The target is a coiled-coil protein from Legionella: MRFFSQLPPLQLYKTLYQMTLEELEGLNRSYEPEFVQLGMREAEEERNLAEYRREMATLRSHQENHNPPELSAQITTFVLAIKASEKKLETIQQEVAALTNELRKVNAVLAQKRKETIQHPQEKYSPAPTSPNSP

The starting binder is a nanobody, numbered sequentially along its chain: EVQLVESGGGLVQPGGSLRLSCAASGFTISYYSMSWVRQAPGKGLEWIGRIDHTGLTIYNPSLQSLVTISRDNSKNTLYLQMNSLRAEDTATYYCARHGAAGFDPDYWGQGTTVTVSS

The two are predicted to dock like this:
């Protein structure tokens, strides 16, 4: 559950400013799974939409000279599926925008904290690298 | 299929500048944090920096004055600008994608080699 969706703005920033630089960097990275999940949902829905459009184009090509009620009904089904898929994509983008707004607030405090600590640089800025996954 | 392909490496004189590119395919780069990492001959990996979904960059402090990471989402490409290069910056430079399961990258490029020599 998203911690920040439930806090008033003033309390949100008080909470963020009480966190250490290391904790804020960890909070920033905690957004990775959310963005990855949204990206996977978008890719799935784009595949669905492409398939629906391809199927409908095929059905419309048959309709040019003959339009029985069952062919018209099939086309209507795909029109509705396309509209539903387009709405899902719009919802995903709204979620991306909301998540980006949240992360931007975290990042504003993170940037401020980095300015305050730059006179005493942290030794371990690198992720604890294991070897790269060599092919 | 996820691929990361670095380019732009080569020979450069001390004091010179170079921009490396990392072309991503098989995923949309804006949904992932991305890093640059380098490995000098005979040495371990050295993290250069990370760019997150908002464009915020966090750099290795020892390299901060020398490098700039940027991203062009419309080209699905990550960049590393390096300035005032020295012989010690000779290395193979890799881009890496951070996955959902933590801070460790889940995909790496093959690298591009930068040689700084007079």
């Amino acid at each position: 559950m998203r911690f920040f969706s439930q806090l008033p703005p003033l309390q949100l920033y008080k909470t963020l400013y009480q966190m250490t630089l290391e904790e804020l960097e960890g909070l920033n990275r905690s957004y990775e799974p959310e963005f990855v999940q949204l990206g996977m949902r978008e890719a799935e829905e784009e595949r669905n939409l492409a398939e629906y459009r391809r199927e409908m184009a095929t059905l419309r090509s048959h309709q040019e000279n003959h339009n029985p009620p069952e062919l018209s009904a099939q086309i209507t089904t795909f029109v509705l599926a396309i509209k539903a898929s387009e709405k899902k994509l719009e919802t995903i983008q709204q979620e991306v925008a909301a998540l980006t707004n949240e992360l931007r607030k975290v990042n504003a405090v993170l940037a401020q904290k980095r300015k305050e600590t730059i006179q005493h640089p942290q030794e371990k800025y690198s992720p604890a690298p294991t070897s790269p996954n060599s092919p | 299929e996820v691929q990361l392909v670095e380019s732009g490496g080569g020979l450069v004189q001390p004091g010179g500048s170079l921009r490396l590119s990392c072309a991503a395919s098989g995923f949309t780069i804006s949904y992932y944090s991305m890093s640059w990492v380098r490995q000098a001959p005979g040495k371990g990996l050295e993290w250069i920096g990370r760019i997150d979904h908002t464009g915020l960059t966090i750099y290795n402090p020892s390299l901060q004055s020398l490098v700039t990471i940027s991203r062009d989402n419309s080209k699905n490409t990550l960049y590393l600008q390096m300035n005032s290069l020295r012989a010690e910056d000779t290395a193979t430079y890799y881009c890496a994608r951070h996955g959902a399961a933590g801070f460790d990258p889940d995909y790496w490029g093959q690298g591009t080699t930068v040689t700084v020599s007079s």

Every structure and outcome here comes from computation, not from laboratory measurement.

The first round gives the binder tryptophan in place of Ser33, isoleucine in place of Arg50 and tyrosine in place of Ile58. Ser33 hydrogen-bonds to target Glu32, Arg50 forms a salt bridge with the same glutamate, and Ile58 rests against target Arg114. The combination is predicted to be severely damaging, and no reliable pose emerges. Removing two polar partners of Glu32 is a plausible cause, although the replacements cannot be judged separately.

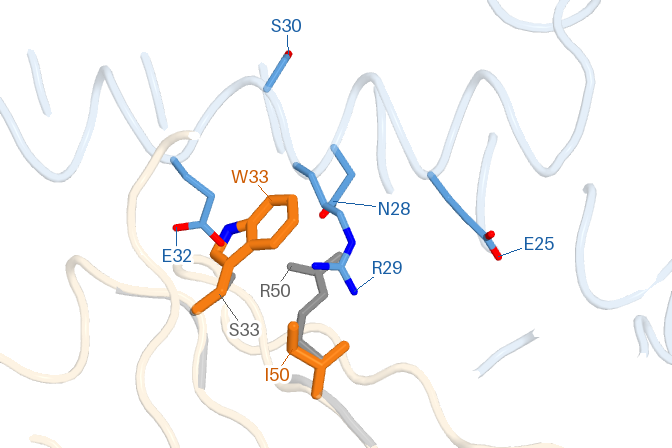
Binder Ser33Trp and Arg50Ile are laid onto the starting pose near target Asn28, Arg29 and Glu32, with old side chains gray, new ones orange and target residues blue. Dashes in these pictures mark polar contacts in a single prediction; the text goes by what most predictions agree on, which may be fewer bonds.

Again from the starting sequence, the binder takes serine in place of Tyr31, leucine in place of Asp52 and proline in place of His53. Tyr31 lies across target Phe35, Leu38, Gly39 and Val96 and hydrogen-bonds to Glu42 and Gln93. Asp52 hydrogen-bonds to target Asn28 and Asn107, and His53 to target Glu32. This variant is predicted to bind far worse and cannot be placed with confidence. It probably gives up too much aromatic surface and hydrogen bonding across CDR1 and CDR2.

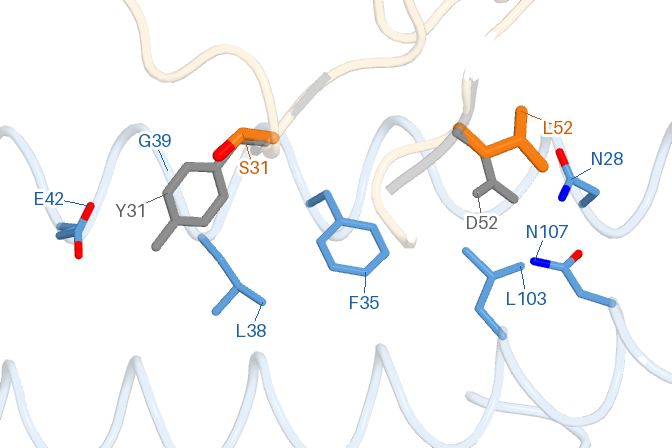
Binder Tyr31Ser and Asp52Leu are laid onto the starting pose beside target Asn28, Phe35, Leu38, Glu42 and Asn107.

Next comes threonine in place of Gly99, a CDR3 residue that only grazes target Glu32. The replacement is predicted to be strongly damaging, leaving the binding geometry uncertain. A branched side chain may disturb the loop in this sequence context, but the contacts do not settle the matter.

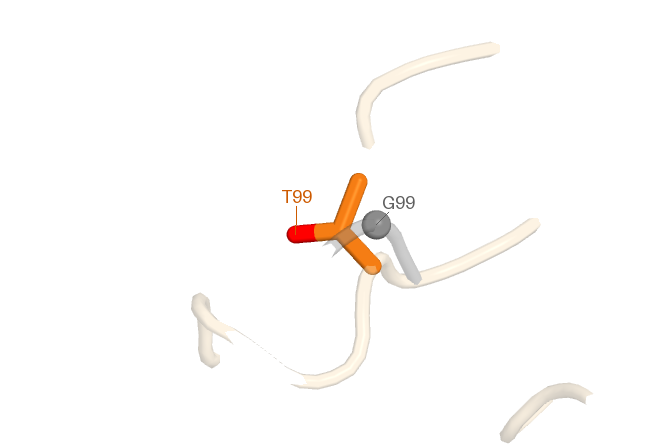
Binder Gly99Thr is laid onto the starting pose.

In CDR2, glutamate is tried in place of Leu56, which leans on target Asn107 and Leu110. Predicted binding is worse than for the parent sequence, the best design so far, and the new contacts are uncertain. A carboxylate is presumably a poor neighbor for the target's leucine, since shielding a charge from water is costly.

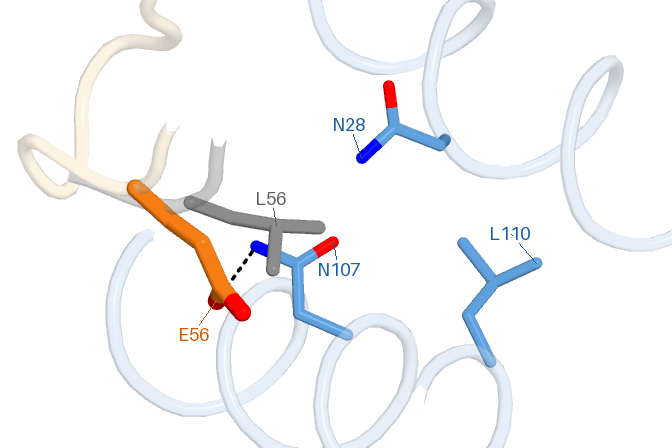
Binder Leu56Glu appears with target Asn28, Asn107 and Leu110.

The following round puts arginine in place of Tyr59, a CDR2 residue with no consistent target contact. The variant is predicted to bind much worse, with no dependable pose. Direct contacts offer no explanation, though the tyrosine may support the binder's own structure.

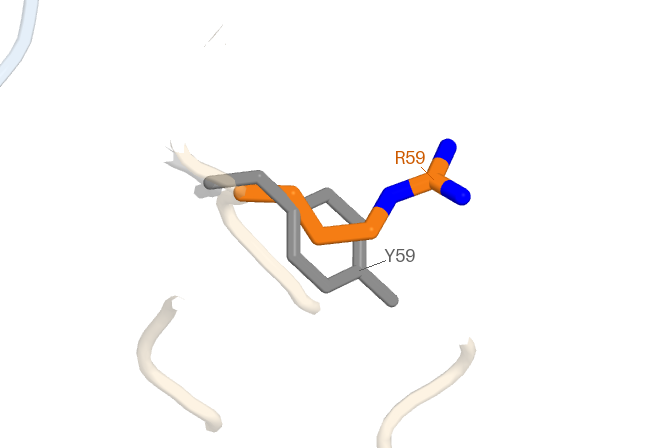
Binder Tyr59Arg is seen in close-up.

The binder then receives alanine in place of Ile58, the CDR2 side chain that lies against target Arg114. This replacement is predicted to be highly advantageous, and it becomes part of the parent sequence. Ala58 hardly reaches the arginine, but the backbone of neighboring binder Thr57 now hydrogen-bonds to it. The smaller side chain seems to let Arg114 approach the main chain, exchanging a nonpolar contact for a polar one that better suits its charged tip.

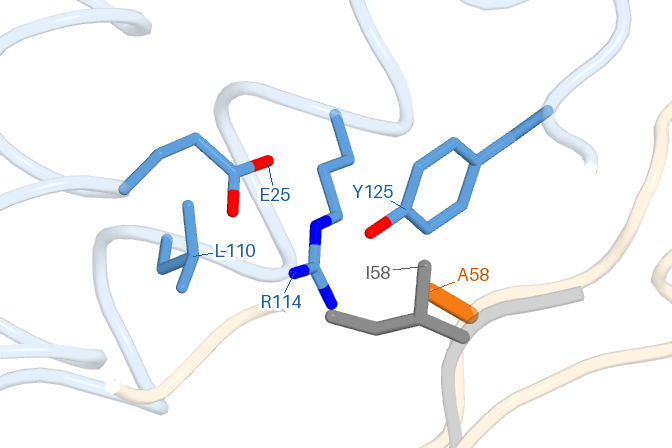
Binder Ile58Ala appears with target Glu25, Leu110, Arg114 and Tyr125.

On this background come threonine in place of Tyr31, phenylalanine in place of Tyr32 and histidine in place of Gly99. Tyr31 covers target Leu38, Gly39, Glu42 and Val96, Tyr32 meets target Val36, and Gly99 brushes target Glu32 and Val36. Together the replacements are predicted to be very damaging, and the complex is poorly defined. Threonine is probably too short to span the patch beneath Tyr31, although the other changes may contribute.

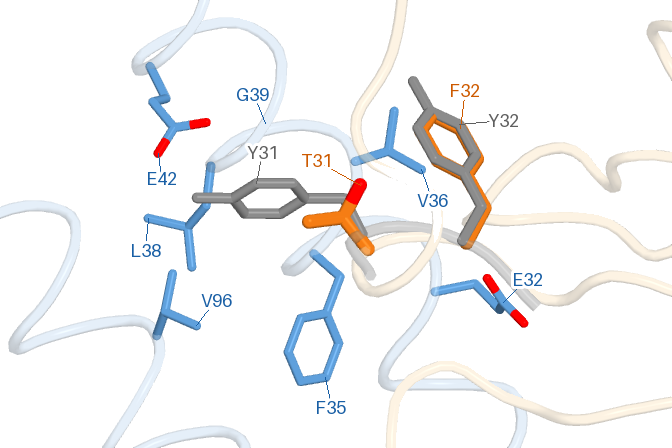
Binder Tyr31Thr and Tyr32Phe are overlaid on the parent pose near target Val36, Leu38, Glu42 and Val96.

Threonine in place of Gly99 is now tried alone in the binder carrying Ala58, where the glycine lightly touches target Glu32 and Val36. Once more the variant is predicted to bind far worse, without a trustworthy pose. The change at position 58 apparently does not help CDR3 accommodate the threonine.

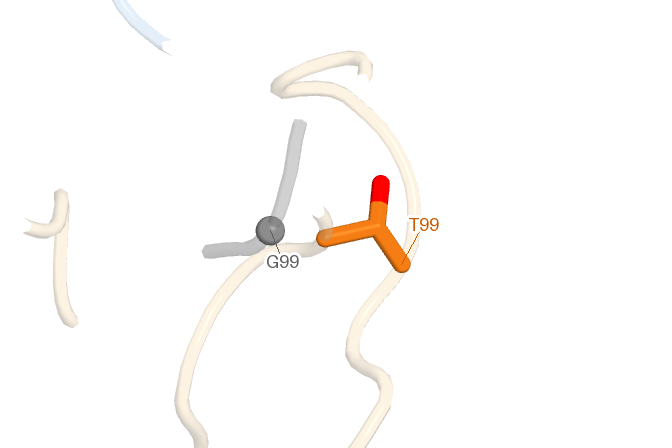
Binder Gly99Thr is seen in close-up.

The next replacement is aspartate in place of Thr54, which sits in CDR2 against target Leu103 and Arg104 and hydrogen-bonds to Asn107. The predicted damage is large, and no clear arrangement results. Although a nearby arginine might seem to invite an acid, aspartate lacks threonine's methyl and hydroxyl groups and would probably bring charge against the target's leucine.

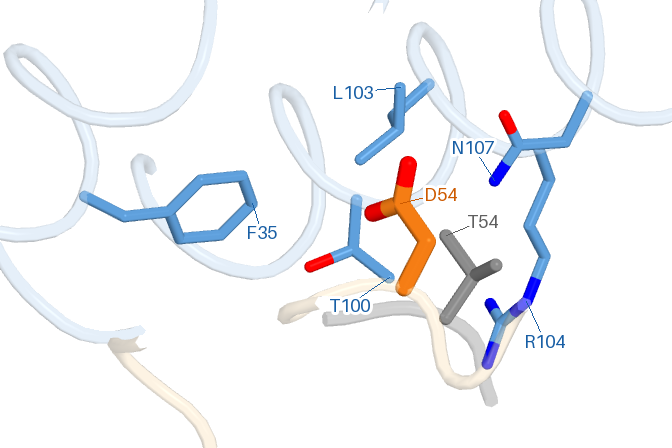
Binder Thr54Asp is overlaid on the parent pose beside target Leu103, Arg104 and Asn107.

Another round sets glycine in place of Asp104, a CDR3 residue that makes no lasting contact with the target. Binding is predicted to be much worse, and the binder's placement becomes uncertain. The contacts do not account for this, but glycine could loosen a loop whose shape positions other residues.

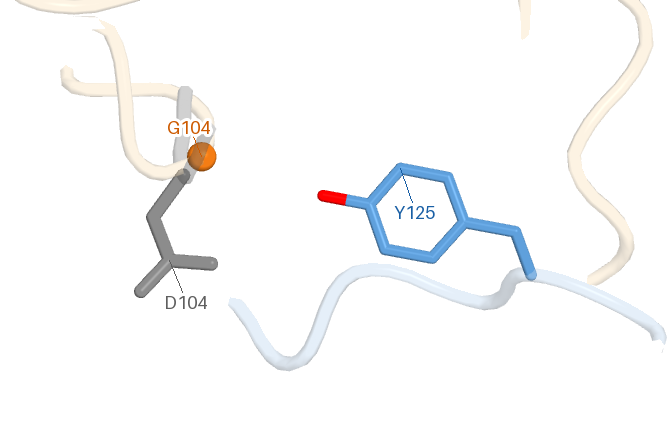
Binder Asp104Gly is laid onto the parent pose with target Tyr125.

The binder next takes alanine in place of Thr57, threonine in place of Gly99 and serine in place of Ala100. Thr57 makes the backbone hydrogen bond to target Arg114, Gly99 skims target Glu32 and Val36, and Ala100 rests on target Pro33 and Val36. The set is predicted to be advantageous, and all three replacements join the parent sequence.

Thr99 now sits against target Val36, while Ser100 only brushes target Arg29, Glu32 and Pro33, and binder Ala101 gains a contact with Arg29. Ala57 keeps just a glancing contact with target Arg114, binder Arg50 loses its hydrogen bond to target Asn28, and binder Leu56 leaves target Leu110. Because Thr99 is predicted to be damaging alone, its effect appears to depend on one or both companions. Adjacent Ser100 may let the loop settle differently, but no variant isolates that role.

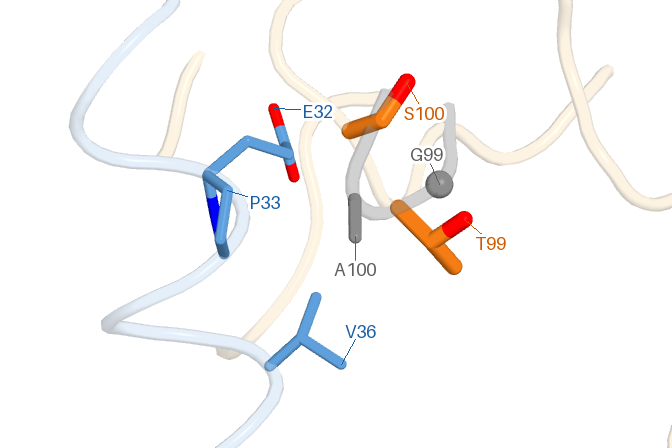
Binder Ala100Ser and Gly99Thr appear with target Glu32, Pro33 and Val36.

Serine in place of Tyr31 follows as a single replacement. This CDR1 tyrosine still covers target Leu38, Gly39 and Val96 and hydrogen-bonds to Glu42. The variant is predicted to bind far worse than the new parent sequence and has no reliable pose. Serine retains a hydroxyl, so the loss suggests that the ring's surface and reach matter.

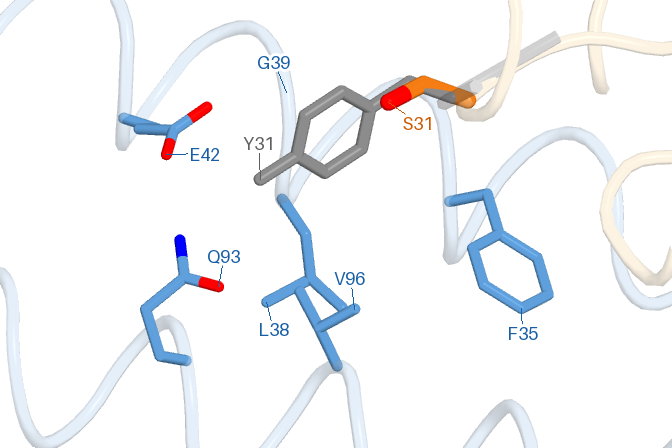
Binder Tyr31Ser is overlaid on the parent pose near target Leu38, Gly39, Glu42 and Val96.

Serine is then tried in place of Thr54, the binder residue that touches target Leu103 and Arg104 and hydrogen-bonds to Asn107. This is predicted to be severely damaging, and the new contacts cannot be assigned. Serine could in principle keep the hydrogen bond, which points to threonine's methyl group, either as a packing surface or as a restraint on local conformation.

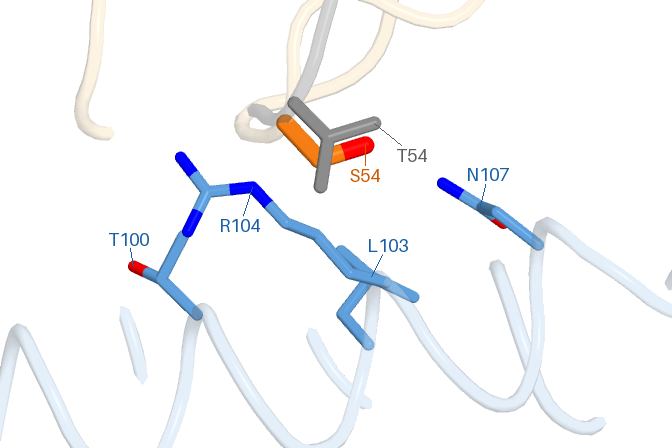
Binder Thr54Ser is laid onto the parent pose beside target Thr100, Leu103, Arg104 and Asn107.

The next round has threonine in place of Arg50. This binder arginine forms the salt bridge with target Glu32, but also lies against the like-charged target Arg29. Much worse binding is predicted, with no settled geometry. The salt bridge and the long side chain's packing probably outweigh any repulsion that the replacement relieves.

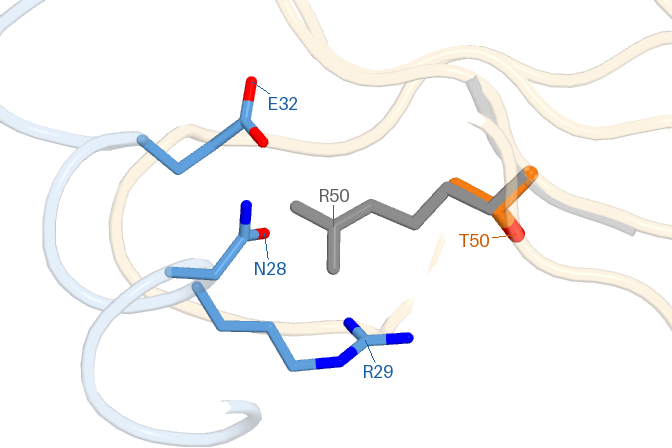
Binder Arg50Thr is overlaid on the parent pose with target Asn28, Arg29 and Glu32.

Arginine in place of Tyr31 is combined with asparagine in place of Asp52 and isoleucine in place of Phe103. Tyr31 occupies the patch around target Leu38 and Glu42, Asp52 links target Asn28 and Asn107, and Phe103 contacts target Arg29 and Pro127. The combination is predicted to be highly damaging and yields no credible pose. Any pairing of the new arginine with Glu42 seems insufficient to offset two lost rings and altered hydrogen bonding.

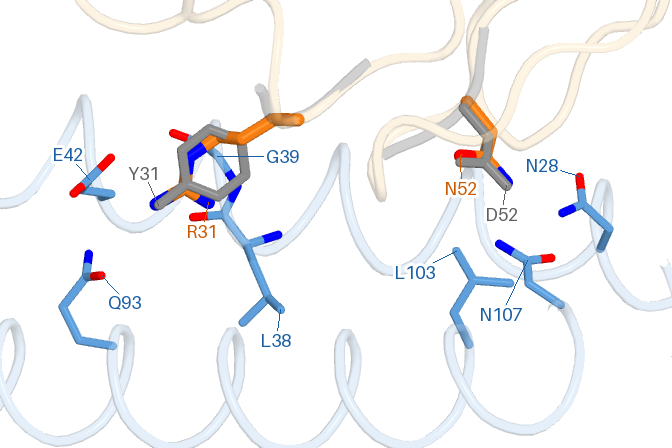
Binder Tyr31Arg and Asp52Asn are laid onto the parent pose near target Asn28, Leu38, Glu42 and Asn107.

Another variant carries isoleucine in place of Tyr32, tryptophan in place of Arg50 and valine in place of Asp106. Tyr32 rests on target Val36, Arg50 pairs with target Glu32, and Asp106 grazes target Ser134 and Pro135. It is predicted to bind far worse, and its orientation is unresolved. Loss of the salt bridge would fit the other replacements at position 50, though it need not be the only cause.

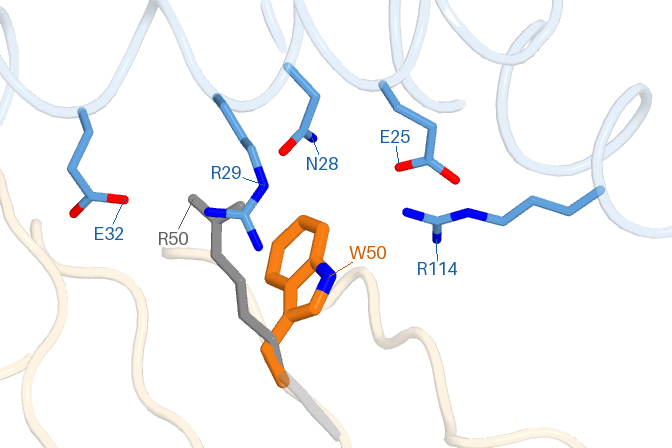
Binder Arg50Trp is overlaid on the parent pose among target Glu25, Asn28, Arg29, Glu32 and Arg114.

The binder then receives leucine in place of Asp52, arginine in place of His98 and leucine in place of Phe103. Asp52 hydrogen-bonds to target Asn28 and Asn107, His98 lies against target Glu32, and Phe103 touches target Arg29 and Pro127. Heavy damage is predicted, with no dependable structure for the complex. Leucine cannot make the aspartate's hydrogen bonds, and another arginine may crowd the groups around Glu32, but the individual effects are unknown.

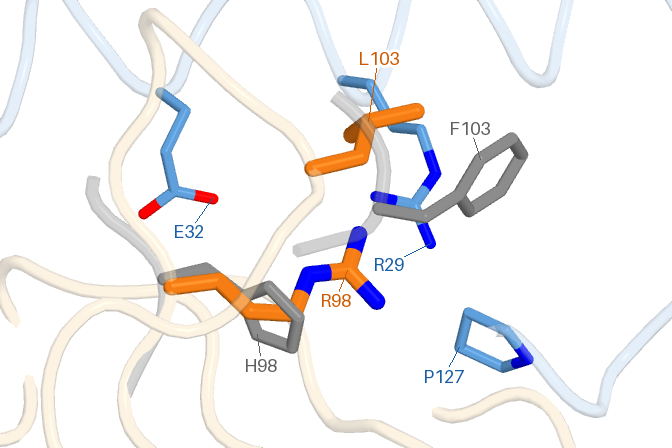
Binder Phe103Leu and His98Arg are laid onto the parent pose with target Arg29, Glu32 and Pro127.

Serine is introduced in place of each of binder Thr54, Thr99 and Ala101. Thr54 engages target Leu103, Arg104 and Asn107, Thr99 meets target Val36, and Ala101 touches target Arg29. These replacements are predicted to be strongly damaging, leaving the pose in doubt. Ser54 alone already carries a large predicted penalty, so the round says little about the two CDR3 positions.

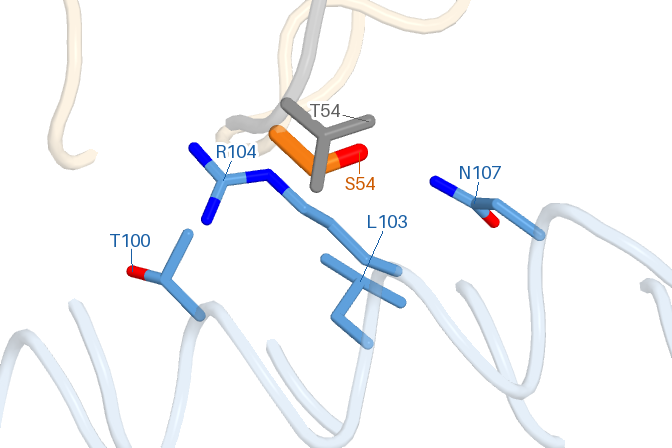
Binder Thr54Ser is overlaid on the parent pose near target Thr100, Leu103, Arg104 and Asn107.

The best design overall carries Ala57, Ala58, Thr99 and Ser100, has a confidently modelled interface, and is predicted to bind far better than the start: EVQLVESGGGLVQPGGSLRLSCAASGFTISYYSMSWVRQAPGKGLEWIGRIDHTGLAAYNPSLQSLVTISRDNSKNTLYLQMNSLRAEDTATYYCARHTSAGFDPDYWGQGTTVTVSS

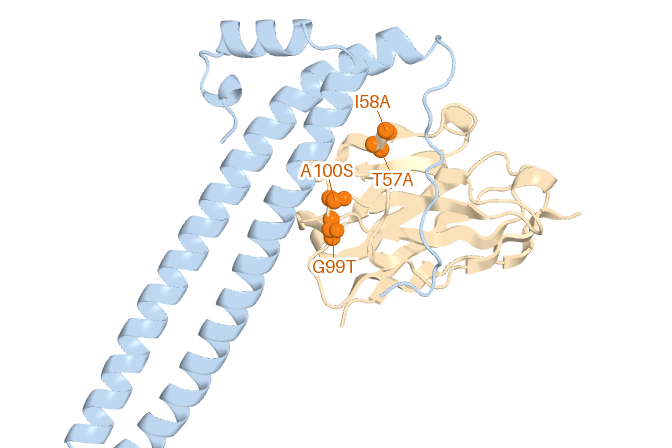
The whole final complex shows the target in pale blue and the binder in pale orange, with side chains that differ from the start as orange spheres.

The predictions favor a binder that surrounds target Glu32 with complementary groups: a salt bridge from Arg50, hydrogen bonds from Ser33 and His53, and contact from His98. They favor tyrosine at binder position 31 to cover target Leu38, Gly39 and Val96 while reaching Glu42. In CDR2, Asp52 bridges target Asn28 and Asn107, threonine at 54 suits the mixed surface of target Leu103, Arg104 and Asn107, leucine is preferred to glutamate at 56, and a small side chain is preferred at 58, beside target Arg114.

In CDR3, threonine at 99 is favored against target Val36 only in the company of Ala57 and Ser100, so these are best kept as a set. Binder Phe103 and the framework residues Leu45, Trp47 and Trp108 offer nonpolar surface to the target loop from Tyr125 to Pro132, although none is tested alone. The predictions argue against shrinking binder Tyr31, removing the arginine at 50, trimming Thr54, or placing acids at 54 or 56. They also caution against treating binder Tyr59 and Asp104 as free to change merely because they lack steady contact with the target.